Scientist: The target is bacterial phosphopantetheine adenylyltransferase: MKVLFPGSFDPFTEGHSNIVCRALRLFDSVVVAVGENSDKDCLFPASEREEQISRRYAGEPRVSVVRYSDMTVDCCRRNGCGAIVRGVRNARDLEYEQTVAAVNHRLAPEIDTLLFPADPALRDVSSTLERERLLHAANPGR

The starting design is a 67-residue minibinder: GDEDMSERQVLVVSGPDRPYLVKESKLPELMRALKRGEPLPEGAFEFDEAVREFKEILEEYARRARQ

A model of the two together, with the target as the first chain:
């Protein structure tokens, strides 16, 4: 079975790579789907985010990277994915992901959502912290 | 590594009212059963308890991360 891992990935973090690794132990392949609809709120355009992730997985043929701007379930169907994979860090994430999963299941009853608890060792490595690091590096003292 | 991550639980949302809590290592078996409409594997699944139990797991992980 193929699974979809959708997100903004701004940037793609060690927490995200851990989820991909766990999904690859269980399923045949992972499609990492970079959402274009959030570009206004992102540090980088979706094309750059996609490129960075593609380079990371260049040696792993079971991972493919796509961009999408329609509904997540349409992206699943287009890519032959039978499930959506998401990481969850806390109760707030859980509440949000349950709401999204219910909507997605209503739109596509054949597509289930799999909520993986984030690795506690990687919880401090967030897109927010990494974005601040990148902004500092882009404007170095020298 | 060979970390025993098979004990981690995954929450599966397979319908508006049918969440399942399953060991990560058992997820492929559950997904096959759901896709085929077969009886679910024994010992892992309570509808109302699944979400509550998963929430407790996440809260425990949050406590560990603060230490």
């Amino acid at each position: 079975m193929k699974v979809l891992f959708p997100g903004s990935f701004d940037p793609f973090t060690e927490g995200h790579s851990n989820i991909v690794c766990r999904a690859l132990r269980l399923f045949d392949s992972v499609v990492v789907a970079v959402g274009e609809n959030s570009d206004k709120d992102c540090l980088f355009p979706a094309s750059e985010r996609e490129e960075q992730i593609s380079r990371r997985y260049a040696g792993e043929p079971r991972v493919s990277v796509v961009r999408y701007s329609d509904m997540t379930v349409d992206c699943c169907r287009r890519n032959g994915c039978g499930a959506i994979v998401r990481g969850v860090r806390n109760a707030r994430d859980l509440e949000y992901e349950q709401t999204v999963a219910a909507v997605n299941h209503r739109l596509a009853p054949e597509i289930d959502t799999l909520l993986f608890p984030a690795d506690p060792a990687l919880r401090d490595v967030s897109s927010t912290l990494e974005r601040e690091r990148l902004l500092h590096a882009a404007n170095p003292g020298r | 590594g060979d970390e025993d991550m098979s004990e981690r639980q995954v929450l599966v949302v397979s319908g508006p009212d049918r969440p399942y809590l399953v060991k990560e290592s058992k997820l492929p078996e559950l997904m096959r059963a759901l896709k085929r409409g077969e009886p679910l594997p024994e010992g892992a699944f309570e509808f109302d308890e699944a979400v509550r139990e998963f929430k407790e797991i996440l809260e425990e992980y949050a406590r560990r991360a603060r230490q």

How does it sit?

Colleague: Every structure and binding effect here is computed, not measured. The binder's first strand pairs with the target's strand at T113 and L115. Its second helix covers target L26, F27, L114 and F116, and its third lies along target L94 and P117.

Scientist: What does the first trial, V13I/F47Y, do?

Colleague: It is predicted to strengthen binding, and both mutations carry forward. In the first strand, I13 keeps the backbone hydrogen bond to target T113 and the contact with A101, while trading L115 for Q98. The extra carbon may fill that space better. Y47, in a loop, makes no lasting target contact, but neither mutation is isolated.

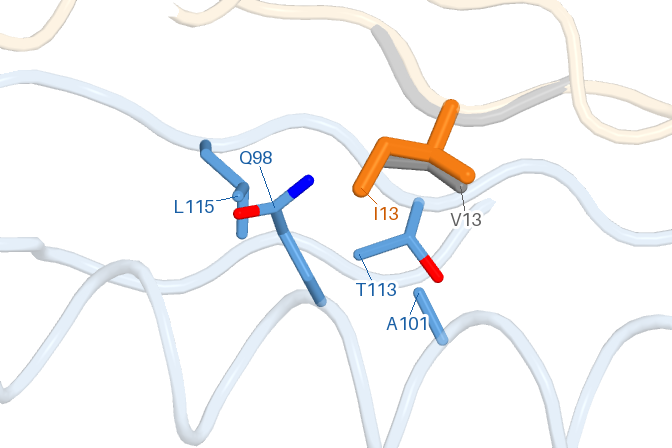
V13I beside target Q98, A101, T113 and L115, with the old side chain gray, the new one orange and the target's residues blue. These views use one predicted model apiece and draw its polar contacts as dashes; some don't hold up in repeat predictions, and the text doesn't count them.

Scientist: And I13P/E24R?

Colleague: It is far less likely to bind, by the model, which finds no reliable placement for it. Proline lacks the backbone NH used in strand pairing, and R24 would face target R22 with a like charge where E24 forms a salt bridge. Either could be responsible.

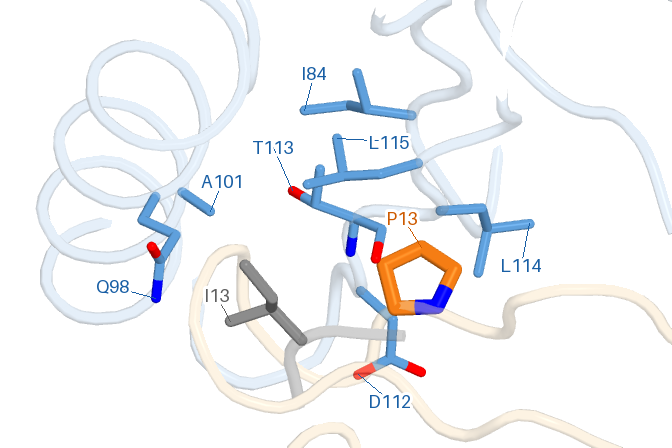
I13P, laid onto the earlier design's pose, near target Q98, A101, T113 and L115.

Scientist: What about F54L, in the third helix?

Colleague: That scores below the best design so far. F54 spans target V88, L94, L115 and P117, whereas leucine reaches only L94 and P117. This hydrophobic patch probably needs the ring's bulk.

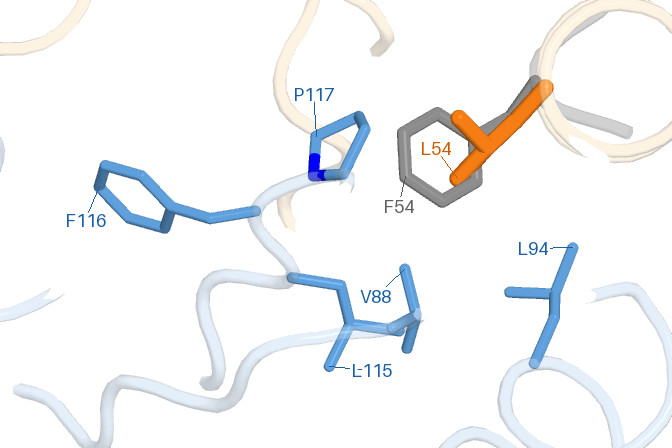
F54L among target V88, L94, L115, F116 and P117.

Scientist: How does K35F fare?

Colleague: The mutation is predicted to weaken binding. Here K35, in the second helix, only grazes target M1 and G82, and phenylalanine finds no stable partner. So small a loss explains little, though a greasy ring may suit this polar edge poorly.

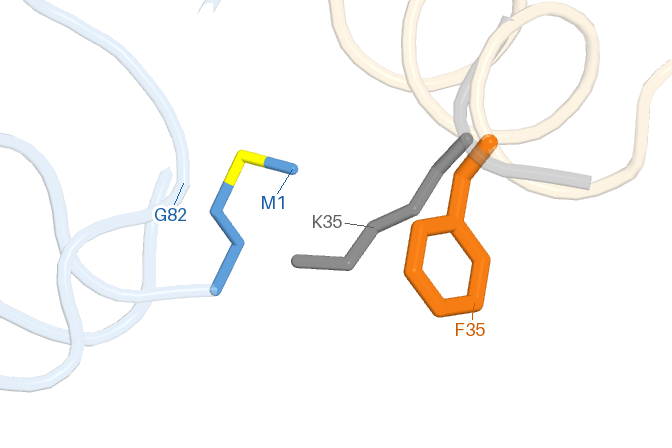
K35F near target M1 and G82.

Scientist: And P19F/A62E?

Colleague: The pair is more likely to bind, by the model, and joins the best design so far. E62, in the third helix, forms a salt bridge with target R123 where alanine had no partner. F19, in the second strand, brushes target Q98 and may suit a strand better than proline. The credit cannot be divided.

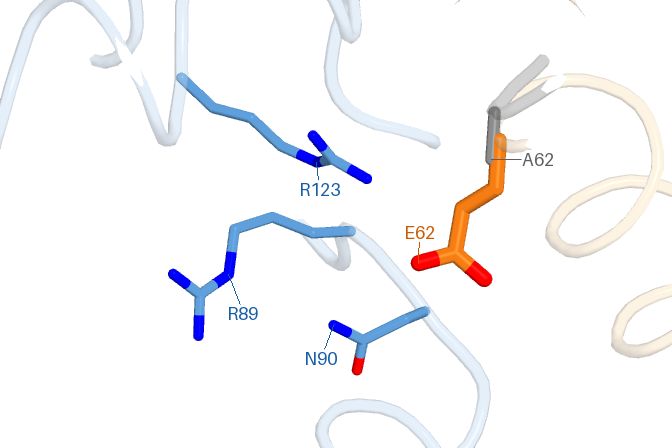
A62E near target R89, N90 and R123.

Scientist: What happens with K35Q/Y61W?

Colleague: It scores below the best design so far. In that design, K35 hydrogen-bonds to the target backbone at G82 and E110 and forms a salt bridge with D112. Neutral glutamine merely skims target M1. In the third helix, tryptophan gives up Y61's contacts with target P117 and P120, so both changes may cost something.

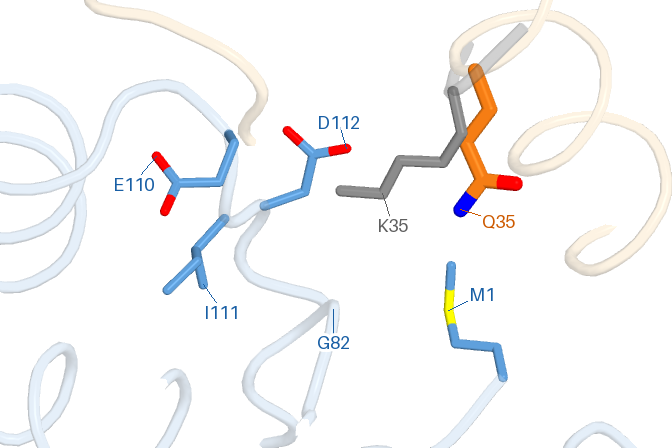
K35Q near target M1, G82, E110 and D112.

Scientist: And M5A/L11I?

Colleague: Predicted binding weakens sharply. In the first helix, M5 rests against target R22, while alanine just grazes R25. I11 keeps leucine's backbone bond and side-chain contact with target L115. Binder K35 also loses its polar links, but the contacts don't fully explain so large a drop.

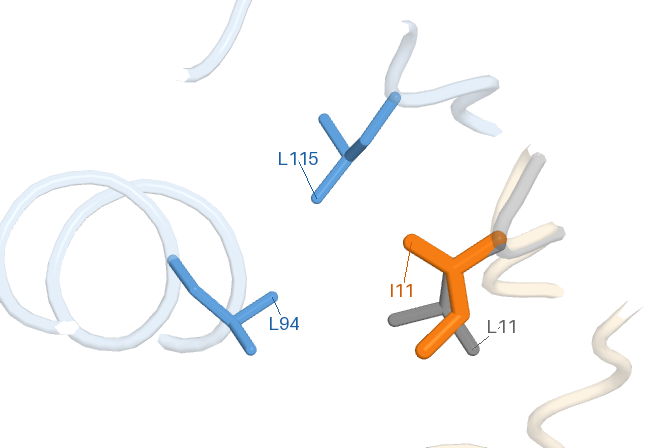
L11I beside target L94 and L115.

Scientist: How about F54L/K55E?

Colleague: This variant is less likely to bind, by the model. L54 retains only target L94, and its neighbor E55 keeps L94 but loses A91. Since F54L already scores below its parent design alone, the missing ring is a plausible cause. The charge reversal's share is unclear.

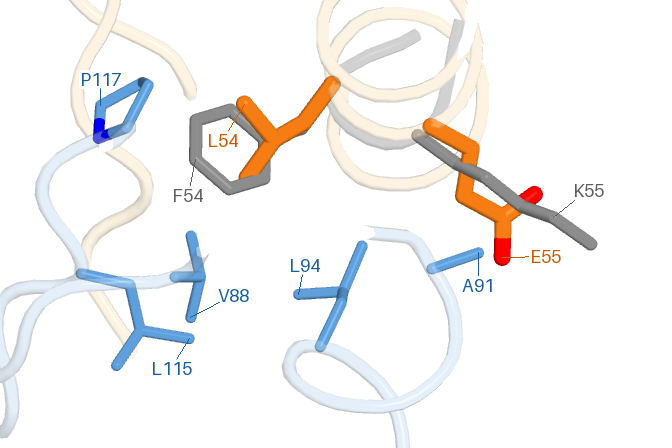
F54L/K55E near target V88, A91, L94, L115 and P117.

Scientist: What does F45I do?

Colleague: It is predicted to strengthen binding and is carried forward. Neither side chain at this loop position holds a target contact. Elsewhere, binder R8 settles against target R22 as binder M5 leaves it. The contacts don't explain the gain, which may arise within the binder's own fold.

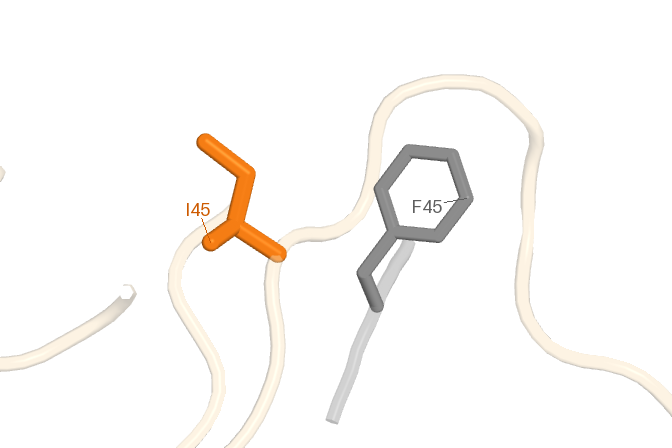
F45I, with no target residue close enough to be drawn.

Scientist: And R8F/E62A?

Colleague: It scores level with the best design so far, which stays. R8, in a loop, forms a salt bridge with target D119 but sits near the positive R22 and R25. Phenylalanine removes both attraction and repulsion and lies against target R22, P117, D119 and P120, perhaps an even trade. E62 by now only brushes target N90 and R123, so alanine may sacrifice little.

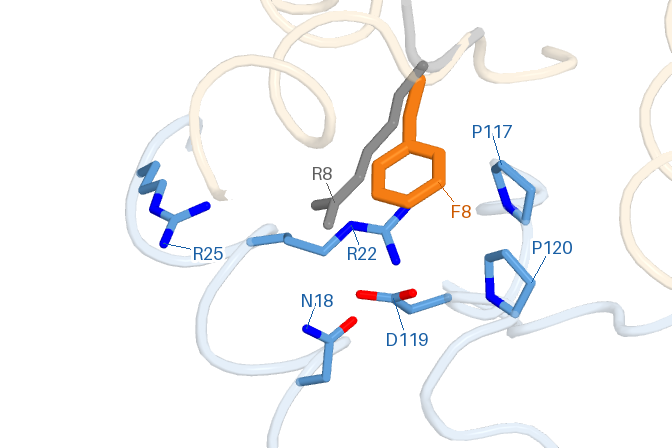
R8F among target R22, R25, P117, D119 and P120.

Scientist: What about V51A/R64L?

Colleague: Predicted binding is about the same, so neither is kept. Both lie in the third helix. Valine and alanine alike only skim target L94 and Q98, and leucine drops R64's faint contact with target P120. These positions seem peripheral.

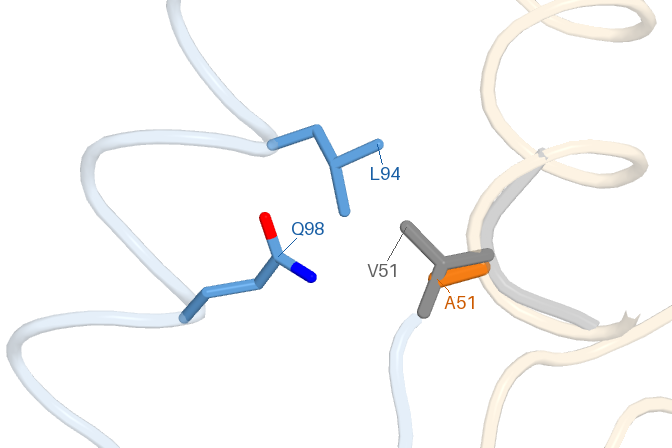
V51A near target L94 and Q98.

Scientist: And E24Q?

Colleague: By the model, it is about as likely to bind, and E24 stays. In the second helix, glutamine replaces the salt bridge to target R22 with a hydrogen bond, keeps F116 and adds L26. A neutral polar partner for that arginine appears sufficient.

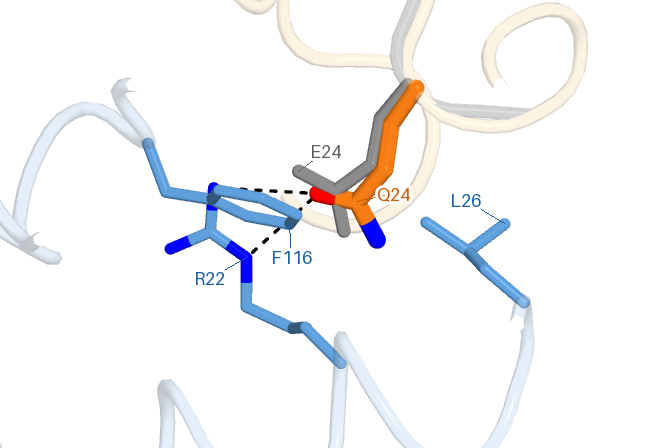
E24Q beside target R22, L26 and F116.

Scientist: How does L27I compare?

Colleague: It scores on a par with the best design so far and is not adopted. Both side chains nestle from the second helix into target L26, F27, L114 and F116. That hydrophobic patch seems to accept either shape.

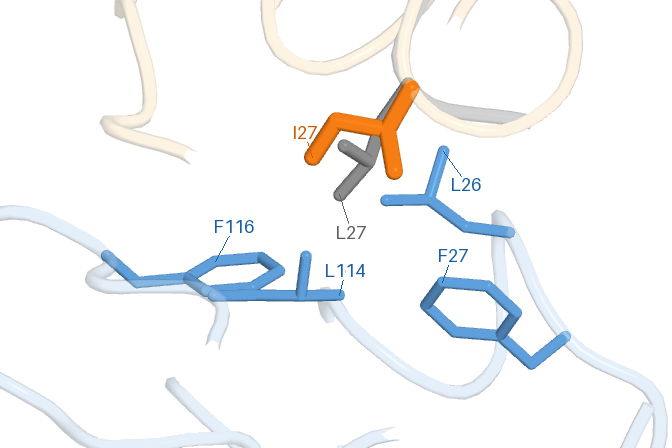
L27I among target L26, F27, L114 and F116.

Scientist: And F54V/Y61F?

Colleague: Together they are predicted to weaken binding. Valine touches only target L94, losing V88, L115 and P117. F61, without tyrosine's hydroxyl, keeps target P120 but loses P117. This fits a need for bulk at binder position 54, though Y61F may contribute.

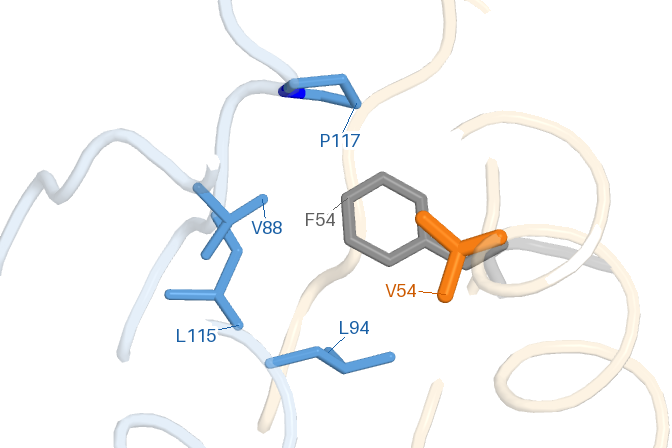
F54V near target V88, L94, L115 and P117.

Scientist: What about F19I/R64K?

Colleague: That pair scores below the best design so far. I19 grazes target Q98 as phenylalanine does, and K64 grazes target P120 as arginine does, so the contacts offer no explanation. The earlier tolerance of R64L points tentatively toward F19I.

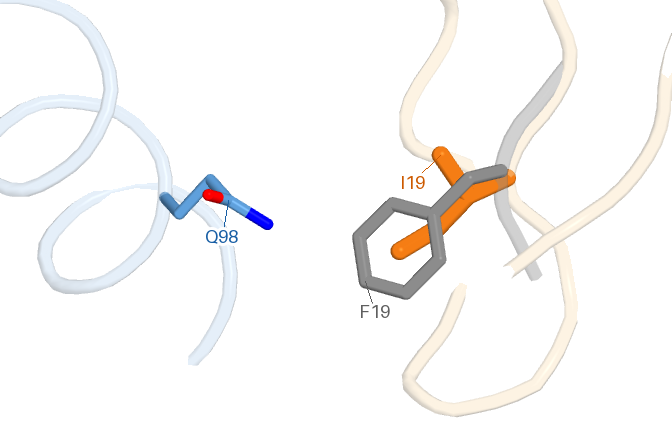
F19I near target Q98.

Scientist: And R8K?

Colleague: Predicted binding hardly changes, so R8 stays. Lysine still leans on target R22 but loses the salt bridge to D119, along with the close approach of like charges at R22 and R25. Those effects may cancel.

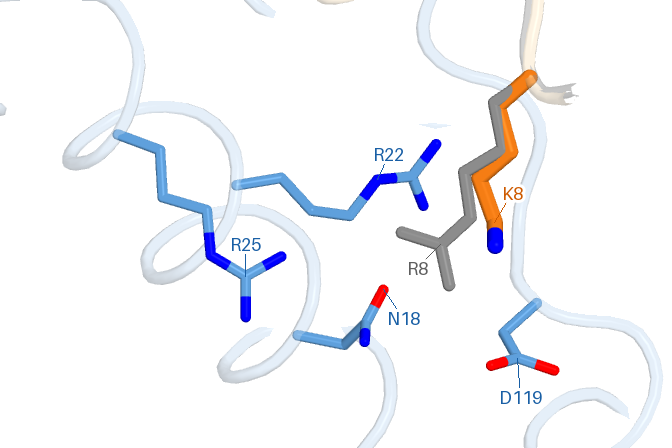
R8K near target N18, R22, R25 and D119.

Scientist: Which design is best overall?

Colleague: The one carrying V13I/P19F/F45I/F47Y/A62E. It scores far above the start, and its predicted interface is confident.

Its sequence is: GDEDMSERQVLVISGPDRFYLVKESKLPELMRALKRGEPLPEGAIEYDEAVREFKEILEEYERRARQ

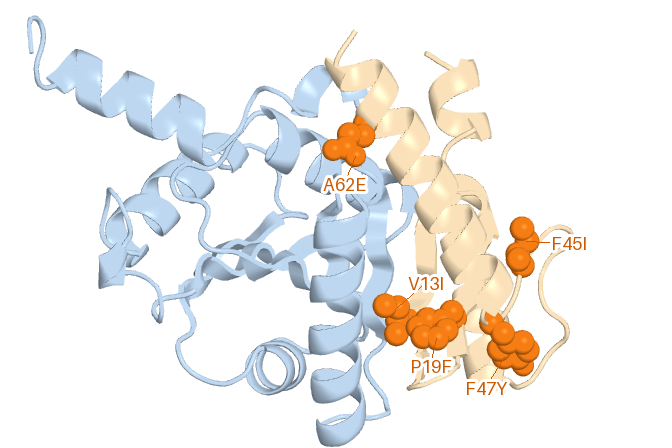
The final complex, with the target pale blue, the binder pale orange and the side chains that differ from the start as orange spheres.

Scientist: So what does this target want from a binder?

Colleague: The predictions favor a strand whose positions 11 and 13 pair with the target backbone at L115 and T113, with hydrophobic side chains such as L11 and I13. They favor a large aromatic at binder position 54 over target V88, L94, L115 and P117, with binder L58 and Y61 alongside. Binder position 27 takes leucine or isoleucine against the patch around target F27, and position 24 takes glutamate or glutamine opposite target R22. Lysine fares best of the residues tried at binder position 35, although its contacts come and go.

Binder positions 8, 51 and 64 look more forgiving. Away from the main interface, the favored design has I45, Y47 and F19, though only F45I is tested alone.

The predictions argue against shrinking F54 or replacing K35 with phenylalanine. They also caution against proline in the pairing strand, a positive charge at binder position 24, tryptophan at 61, and M5A or L11I, though each of those appears only alongside another mutation.